# A nanobody against a multi-ubiquitin domain protein

A histidine on a β-strand marks this site on the multi-ubiquitin domain-containing protein from Hyphomicrobiales. Nearby lie a short helix and the loop that follows it. The binder is a nanobody, and both chains are numbered sequentially, not by an antibody scheme. All structures and binding effects here are computed, so experiments might show something different.

Target: MANPNADTVEIFVNTQPHHVSKGEISHADLVKIAYGVVGEEVRGYSVTYERGPNPDKPDDVLPFGGSIKVKKDMRFDVFPTGRS

Starting nanobody: QVQLVESGGGLVQAGGSLRLSCAASGNIFVDYLVGWYRQTPGSQRELVATIYIFADGRAGNTNYVDSVKGRFTISGDNAKNTVYLQMSSLKPEDTAVYYCNLELIGTSPDGENNYWGQGTQVTVSS

Structure prediction before any mutation:
């Protein structure tokens, strides 16, 4: 049995609540949450967040390949960009 | 630790149907993604379909690769902690070992986020 940290955090992805491990969450994770998409197609999605862990810049873009420490009540917007 | 057991594979004629099952055991406290993958000898495992599962067991979004859209359906049964792949209109090209994958969302302190089953053979004869 994996020994998960008993702590989980609630975040919001496209306004819907989700429960994730305390730690980091990646751009890829958020695309999985919002659309169930994995692999190379993940690159076609944009992620922004609010209420992030850096008090000096709590709202920002989470780029492809990036990760961020998850904080309770973070809000993520995940959307297809069509970037090519 | 999460363990996965696939079942439901077998031999079927083209045009036929099979339902694969992926039963999960262990304690899961976060949202997770279940995926079905398939592999032929000499090739990498390729994604077939995914389903998002909330921490409370409720099923969320599904996704399919183009080659199976309209023929395969992924679904969850929270009461049995099981995910299914219903395969219809099977073609010889669908012949492969099918694997179930479960990925916990987020980085676990233990580093164990990703689990695979042993695989189940699907063979579609012409």
């Amino acid at each position: 049995m994996a020994n998960p940290n008993a702590d989980t955090v609630e975040i919001f992805v496209n306004t819907q609540p989700h429960h994730v491990s305390k730690g980091e969450i990646s751009h890829a994770d958020l695309v999985k949450i919002a659309y169930g998409v994995v692999g190379e197609e993940v690159r076609g999605y944009s992620v922004t967040y609010e209420r992030g862990p850096n008090p000096d810049k709590p709202d920002d873009v989470l780029p492809f390949g990036g990760s961020i420490k998850v904080k309770k009540d973070m809000r993520f917007d995940v959307f297809p960009t069509g970037r090519s | 630790q999460v363990q996965l057991v696939e079942s439901g594979g077998g031999l079927v004629q083209a045009g036929g149907s099979l339902r694969l099952s992926c039963a999960a055991s262990g304690n899961i406290f976060v949202d997770y993604l279940v995926g079905w993958y398939r592999q032929t000898p000499g090739s990498q495992r390729e994604l077939v379909a995914t389903i998002y599962i909330f921490a409370d067991g409720r099923a969320g979004n599904t996704n399919y690769v183009d080659s199976v859209k309209g023929r395969f359906t992924i679904s969850g049964d929270n009461a049995k902690n099981t995910v299914y792949l219903q395969m219809s209109s099977l073609k010889p090209e669908d012949t492969a070992v099918y694997y179930c994958n479960l990925e916990l969302i987020g980085t676990s302190p233990d580093g164990e986020n990703n689990y695979w089953g042993q695989g189940t053979q699907v063979t579609v004869s012409s």

Each mutant is made from, and compared with, the best design so far, called the parent.

## CDR3

The nanobody's Asp110 has no steady contact with the target. What does D110R do?

Prediction: Predicted binding is essentially unchanged, and the parent stays. Arg110 only grazes target Asp7, so the position probably lies too far out for a charge reversal to matter.

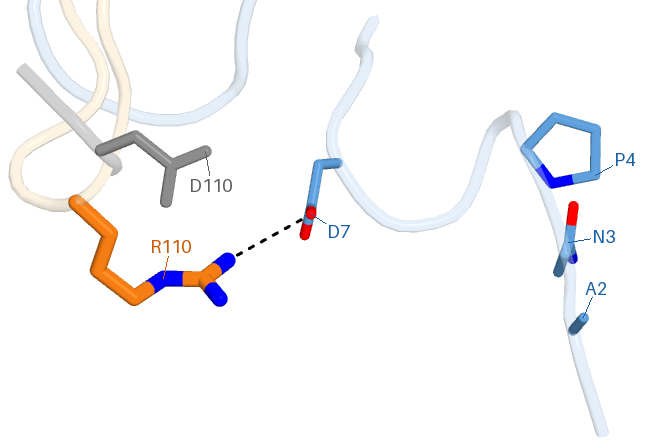
D110R, with the old side chain in gray, the new one in orange, and target Ala2, Asn3, Pro4 and Asp7 in blue. These views use one predicted model apiece and draw its polar contacts as dashes; the text goes by what most predictions agree on, which may be fewer bonds.

Binder Ile105 rests against target Val20, Lys32 and Ile33 and shares a backbone hydrogen bond with Ser21, while binder Thr107 hydrogen-bonds to the backbone of target Glu24. How do I105F and T107F fare together?

Prediction: The pair is predicted to stabilize the complex greatly, and this mutant becomes the parent. Phe105 keeps the isoleucine's contacts and adds target Asp29. Phe107 trades the Glu24 bonds for a backbone hydrogen bond with target Ser21. Larger rings may fill the space between strand and helix better, though neither mutation can be credited alone.

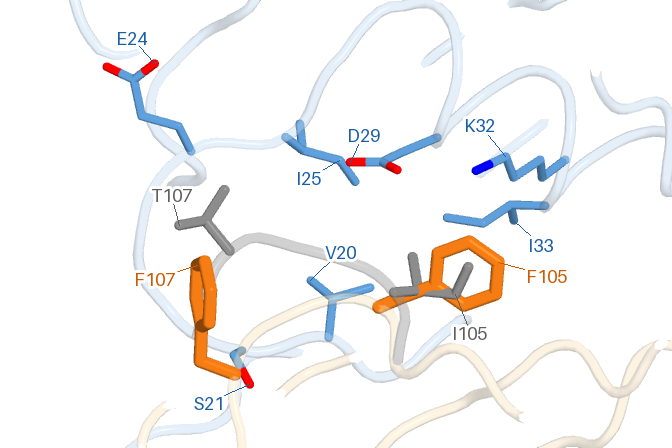
I105F and T107F with target Val20, Ser21, Glu24, Asp29, Lys32 and Ile33.

Binder Thr50 hydrogen-bonds to the backbone of target Gly36, and binder Phe107 has its bond to Ser21. What follows from T50Y with F107H?

Prediction: Predicted binding is reduced. Both bonds survive and Tyr50 lies against Gly36, but binder Asn61 and Asn63 lose their hydrogen bonds to the backbone of target Ala34 and Tyr35. Binder Glu103 also stops packing against target Lys32. The bulky tyrosine may nudge the framework away, although this mutant cannot separate the two mutations.

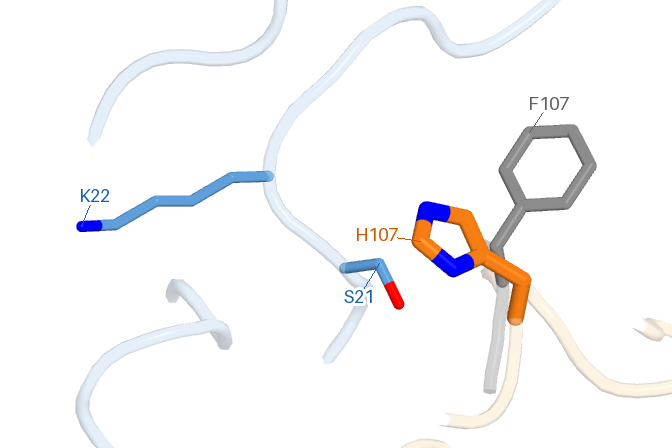
F107H beside target Ser21 and Lys22.

## CDR1 and CDR2 around target His18

Binder Asp31 lies against target His18 and His19. It hydrogen-bonds to His18 and to the backbone of His19, with which its own backbone also pairs. What is the effect of D31E?

Prediction: D31E is predicted to destabilize the complex severely. Glu31 keeps most of these contacts, but the backbone pairing goes, and binder Val30 and Ala55 lose contact with His19. The charge is the same, so the extra methylene probably pushes the loop off the strand.

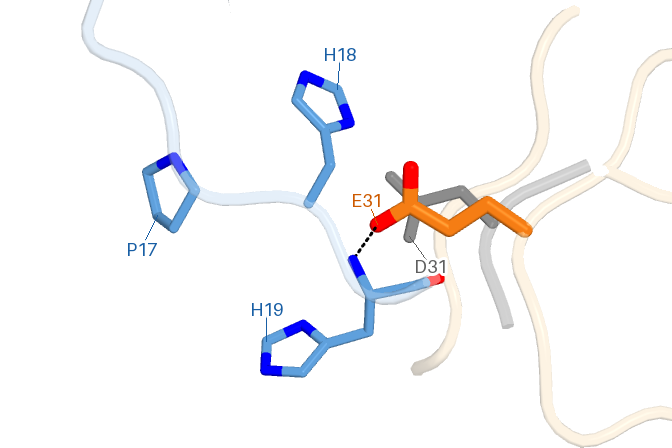
D31E with target Pro17, His18 and His19.

How does D31A, at the same position beside the two target histidines, compare with the parent?

Prediction: Predicted binding is much reduced. Ala31 retains only the backbone pairing with His19. That bond seems insufficient without the side chain's hydrogen bonds and packing.

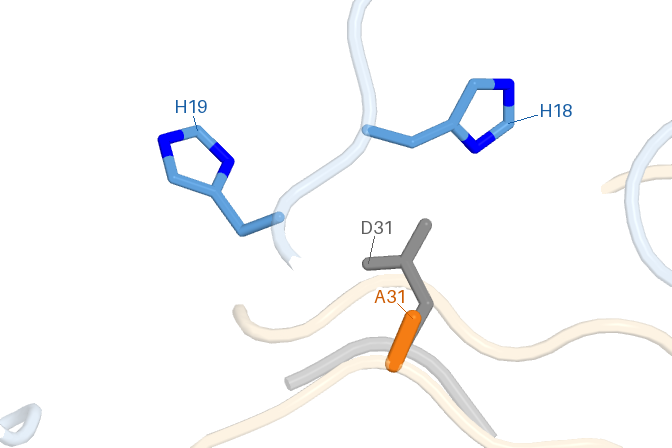
D31A next to target His18 and His19.

Binder Leu33 touches target Lys32, and binder Phe54 leans on target His18. What happens with L33Y and F54S?

Prediction: Together they are predicted to destabilize the complex strongly. No reliable bound arrangement emerges, so there are no new contacts to interpret and neither mutation can be singled out.

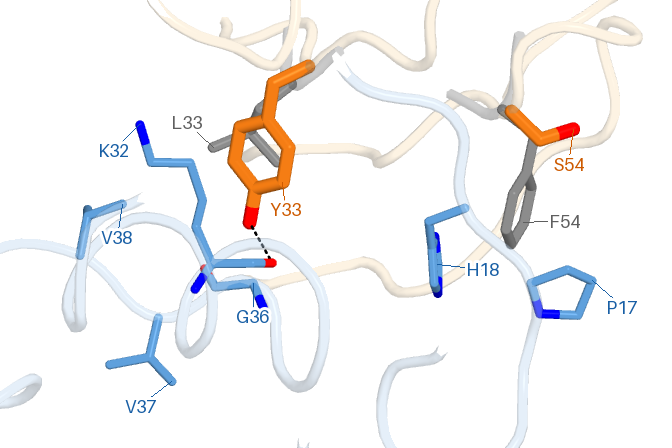
L33Y and F54S with target Pro17, His18, Lys32, Gly36 and Val38.

Binder Asp31 still bonds to both target histidines in the parent. What does D31I do?

Prediction: Predicted binding falls sharply, and the nanobody cannot be placed with confidence. Isoleucine has no side-chain hydrogen-bonding group, which probably leaves this polar patch unsatisfied.

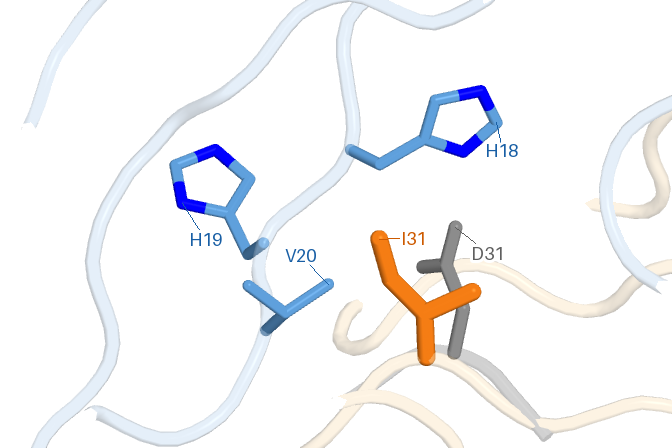
D31I near target His18, His19 and Val20.

Like Asp31, binder Tyr52 hydrogen-bonds to target His18, and it also packs against that histidine and target Ile33. What comes of combining D31L and Y52I?

Prediction: A large loss of stability is predicted, with no dependable binding geometry. Removing both hydrogen-bond partners of His18 is a plausible cause, but each mutation's share is unknown.

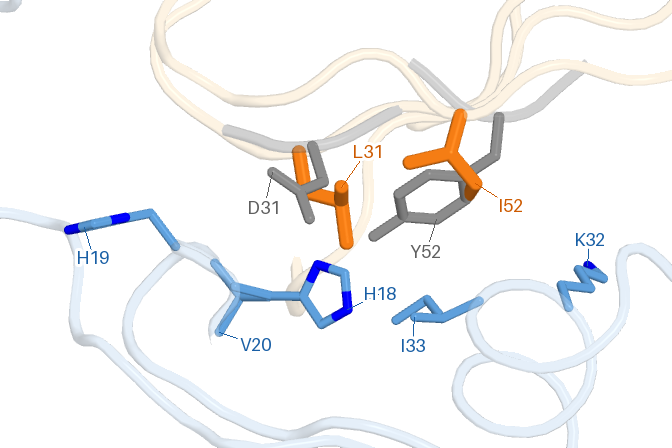
D31L and Y52I with target His18, His19, Val20, Lys32 and Ile33.

## The target's helix and the loop beyond

Binder Thr50 bonds to the backbone of target Gly36. What does T50Y do by itself?

Prediction: Predicted binding is greatly reduced. Tyr50 keeps the bond and adds packing against Gly36, so the contacts do not explain the loss. The result does suggest that T50Y could account for the earlier decline when it was paired with F107H.

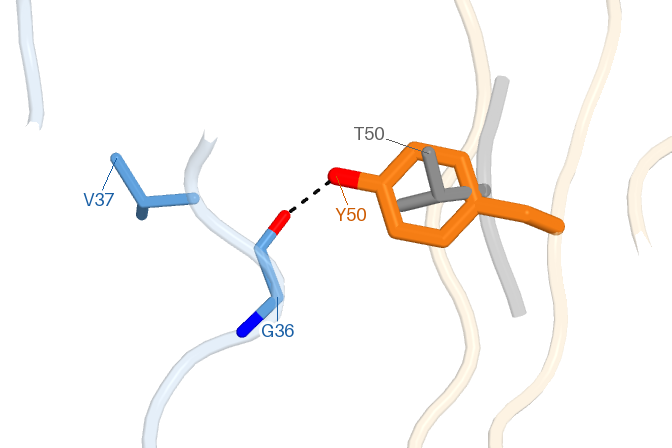
T50Y beside target Gly36 and Val37.

Binder Leu33 sits against target Lys32 on the helix. How does L33Q fare?

Prediction: This mutation is predicted to destabilize the complex markedly. Gln33 still touches Lys32, but binder Thr50 loses its bond to target Gly36, and binder Glu103 its packing against Lys32. A polar amide may be a poor match for the hydrocarbon stem of the lysine.

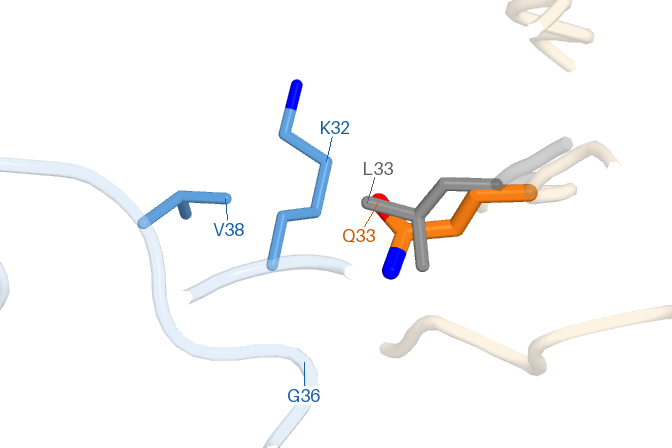
L33Q with target Lys32, Gly36 and Val38.

Binder Tyr52 spans target Ile33 on the helix and His18 on the strand. What is expected of Y52R?

Prediction: Predicted binding drops steeply, and the bound arrangement becomes uncertain. A flexible, charged arginine probably cannot reproduce the ring's fit, and it may be repelled by nearby target Lys32.

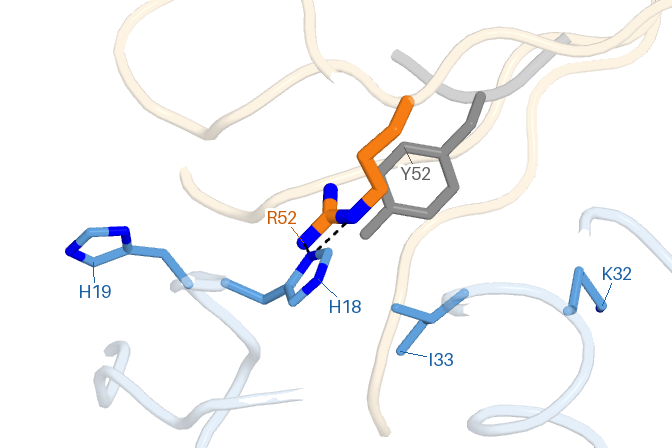
Y52R among target His18, His19, Lys32 and Ile33.

Binder Leu33 has target Lys32 as its packing partner. What does L33F change?

Prediction: Predicted binding is improved, and L33F joins the parent. Phe33 keeps Lys32 and reaches target Gly36 and Val38, while binder Phe107 gains contact with target Gly23. The same Thr50 and Glu103 contacts disappear as with L33Q, so those losses are unlikely to explain the glutamine result alone. Broader nonpolar contact is the likelier difference.

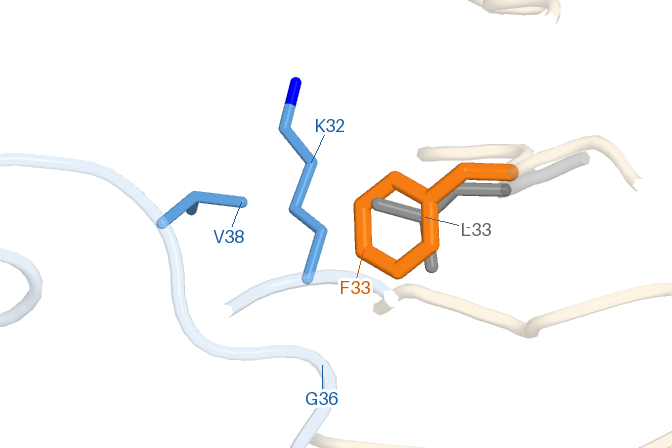
L33F with target Lys32, Gly36 and Val38.

## The aromatic residues of CDR2

Binder Phe54 rests on target His18. How does the complex respond to F54Y?

Prediction: Predicted binding is about the same, so the parent is retained. Tyr54 still lies against His18, although binder Asn61 loses its bond to target Ala34 and binder Phe107 leaves target Gly23. The ring appears to do the work, with the hydroxyl merely tolerated.

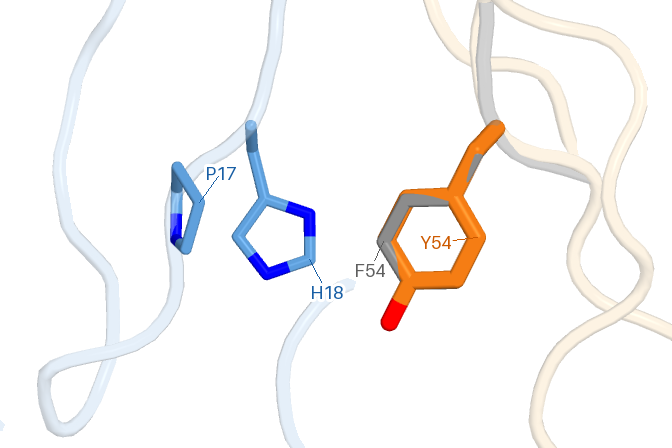
F54Y beside target Pro17 and His18.

What if that same phenylalanine against target His18 undergoes F54S?

Prediction: F54S is predicted to destabilize the complex greatly. Ser54 makes no lasting contact with the target, which supports the need for a ring here. This mutation may also have contributed to the loss when it accompanied L33Y.

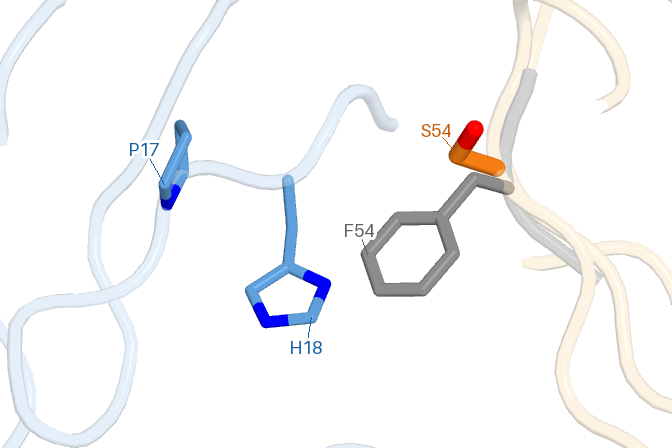
F54S beside target Pro17 and His18.

Binder Tyr52 still hydrogen-bonds to target His18 and touches Ile33. What does Y52W do?

Prediction: Predicted binding is far weaker, and no trustworthy placement is found. Being aromatic seems not to be enough, as the indole may be too wide and cannot put a polar group where the hydroxyl was.

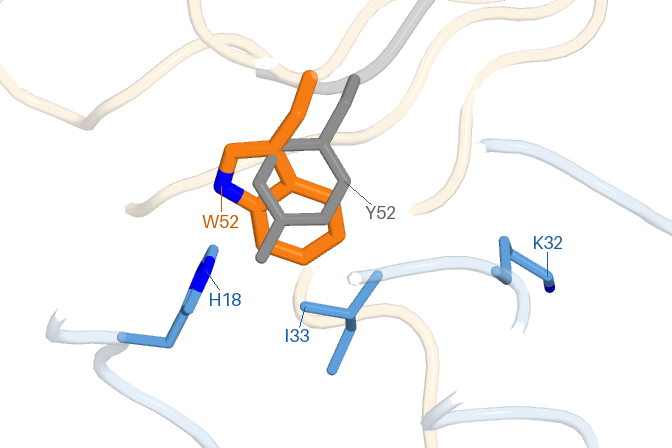
Y52W with target His18, Lys32 and Ile33.

And what does Y52T do in that position between target His18 and Ile33?

Prediction: The complex is predicted to be much less stable. Thr52 has no steady target contact, the nanobody shifts, and binder Phe105 loses target Asp29. Threonine has a hydroxyl but is probably too short to deliver it to His18.

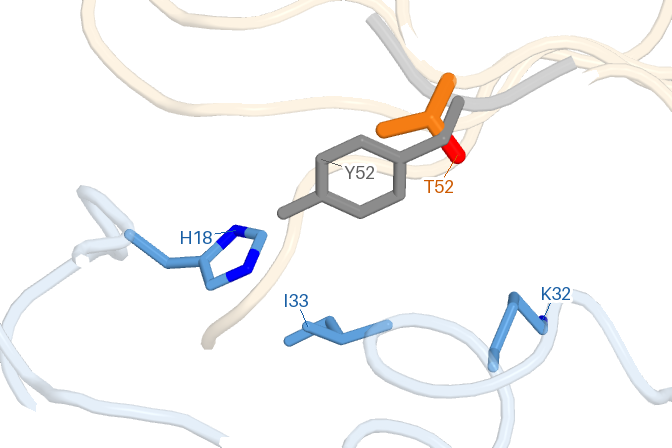
Y52T with target His18, Lys32 and Ile33.

## CDR3 beside target Ser21

Binder Gly106, between Phe105 and Phe107, only brushes target Ser21 and Glu24. What is the effect of G106S?

Prediction: G106S is predicted to stabilize the complex and is carried forward. Ser106 itself scarcely meets Ser21, but Phe107 now packs against target Val20, Ile25 and Asp29. Meanwhile Phe105 gives up Asp29, and binder Val30 loses target Thr8. The benefit is probably indirect: serine allows fewer backbone conformations than glycine and may settle the neighbouring ring onto the target.

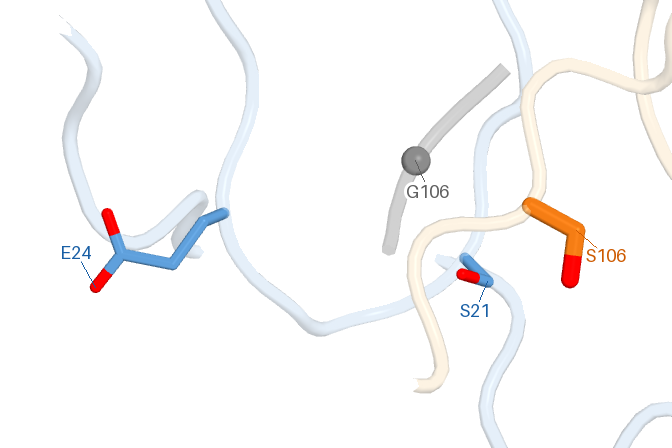
G106S near target Ser21 and Glu24.

## The whole interface

The best design carries L33F, I105F, G106S and T107F. Its predicted binding is greatly improved over the start, and its interface is modelled with confidence.

Final nanobody: QVQLVESGGGLVQAGGSLRLSCAASGNIFVDYFVGWYRQTPGSQRELVATIYIFADGRAGNTNYVDSVKGRFTISGDNAKNTVYLQMSSLKPEDTAVYYCNLELFSFSPDGENNYWGQGTQVTVSS

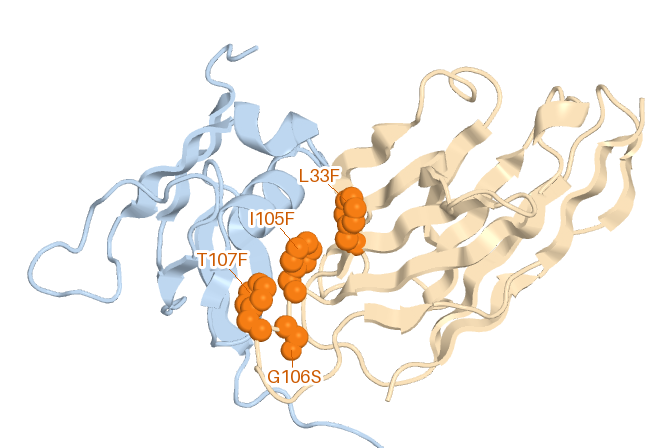
The final complex, with the target in pale blue, the binder in pale orange, and side chains that differ from the start as orange spheres.

The predictions favor a closely fitted group of binder residues around target His18. Position 31 needs aspartate, whose length allows both side-chain hydrogen bonds and backbone pairing with target His19. Position 52 needs tyrosine, which combines a hydrogen bond with packing against target Ile33. Position 54 needs a ring, either phenylalanine or tyrosine.

The predicted gains come from nonpolar coverage nearby. They favor phenylalanine at binder position 33, across target Lys32, Gly36 and Val38. They also favor the binder pair Phe105 and Phe107, with serine between them, over the surface running from target Val20 to the helix.

The predictions argue against replacing binder Asp31 or Tyr52, even with close relatives, and against serine at 54, glutamine at 33 or tyrosine at 50. Reversing the charge at the outlying binder position 110 offers no predicted benefit.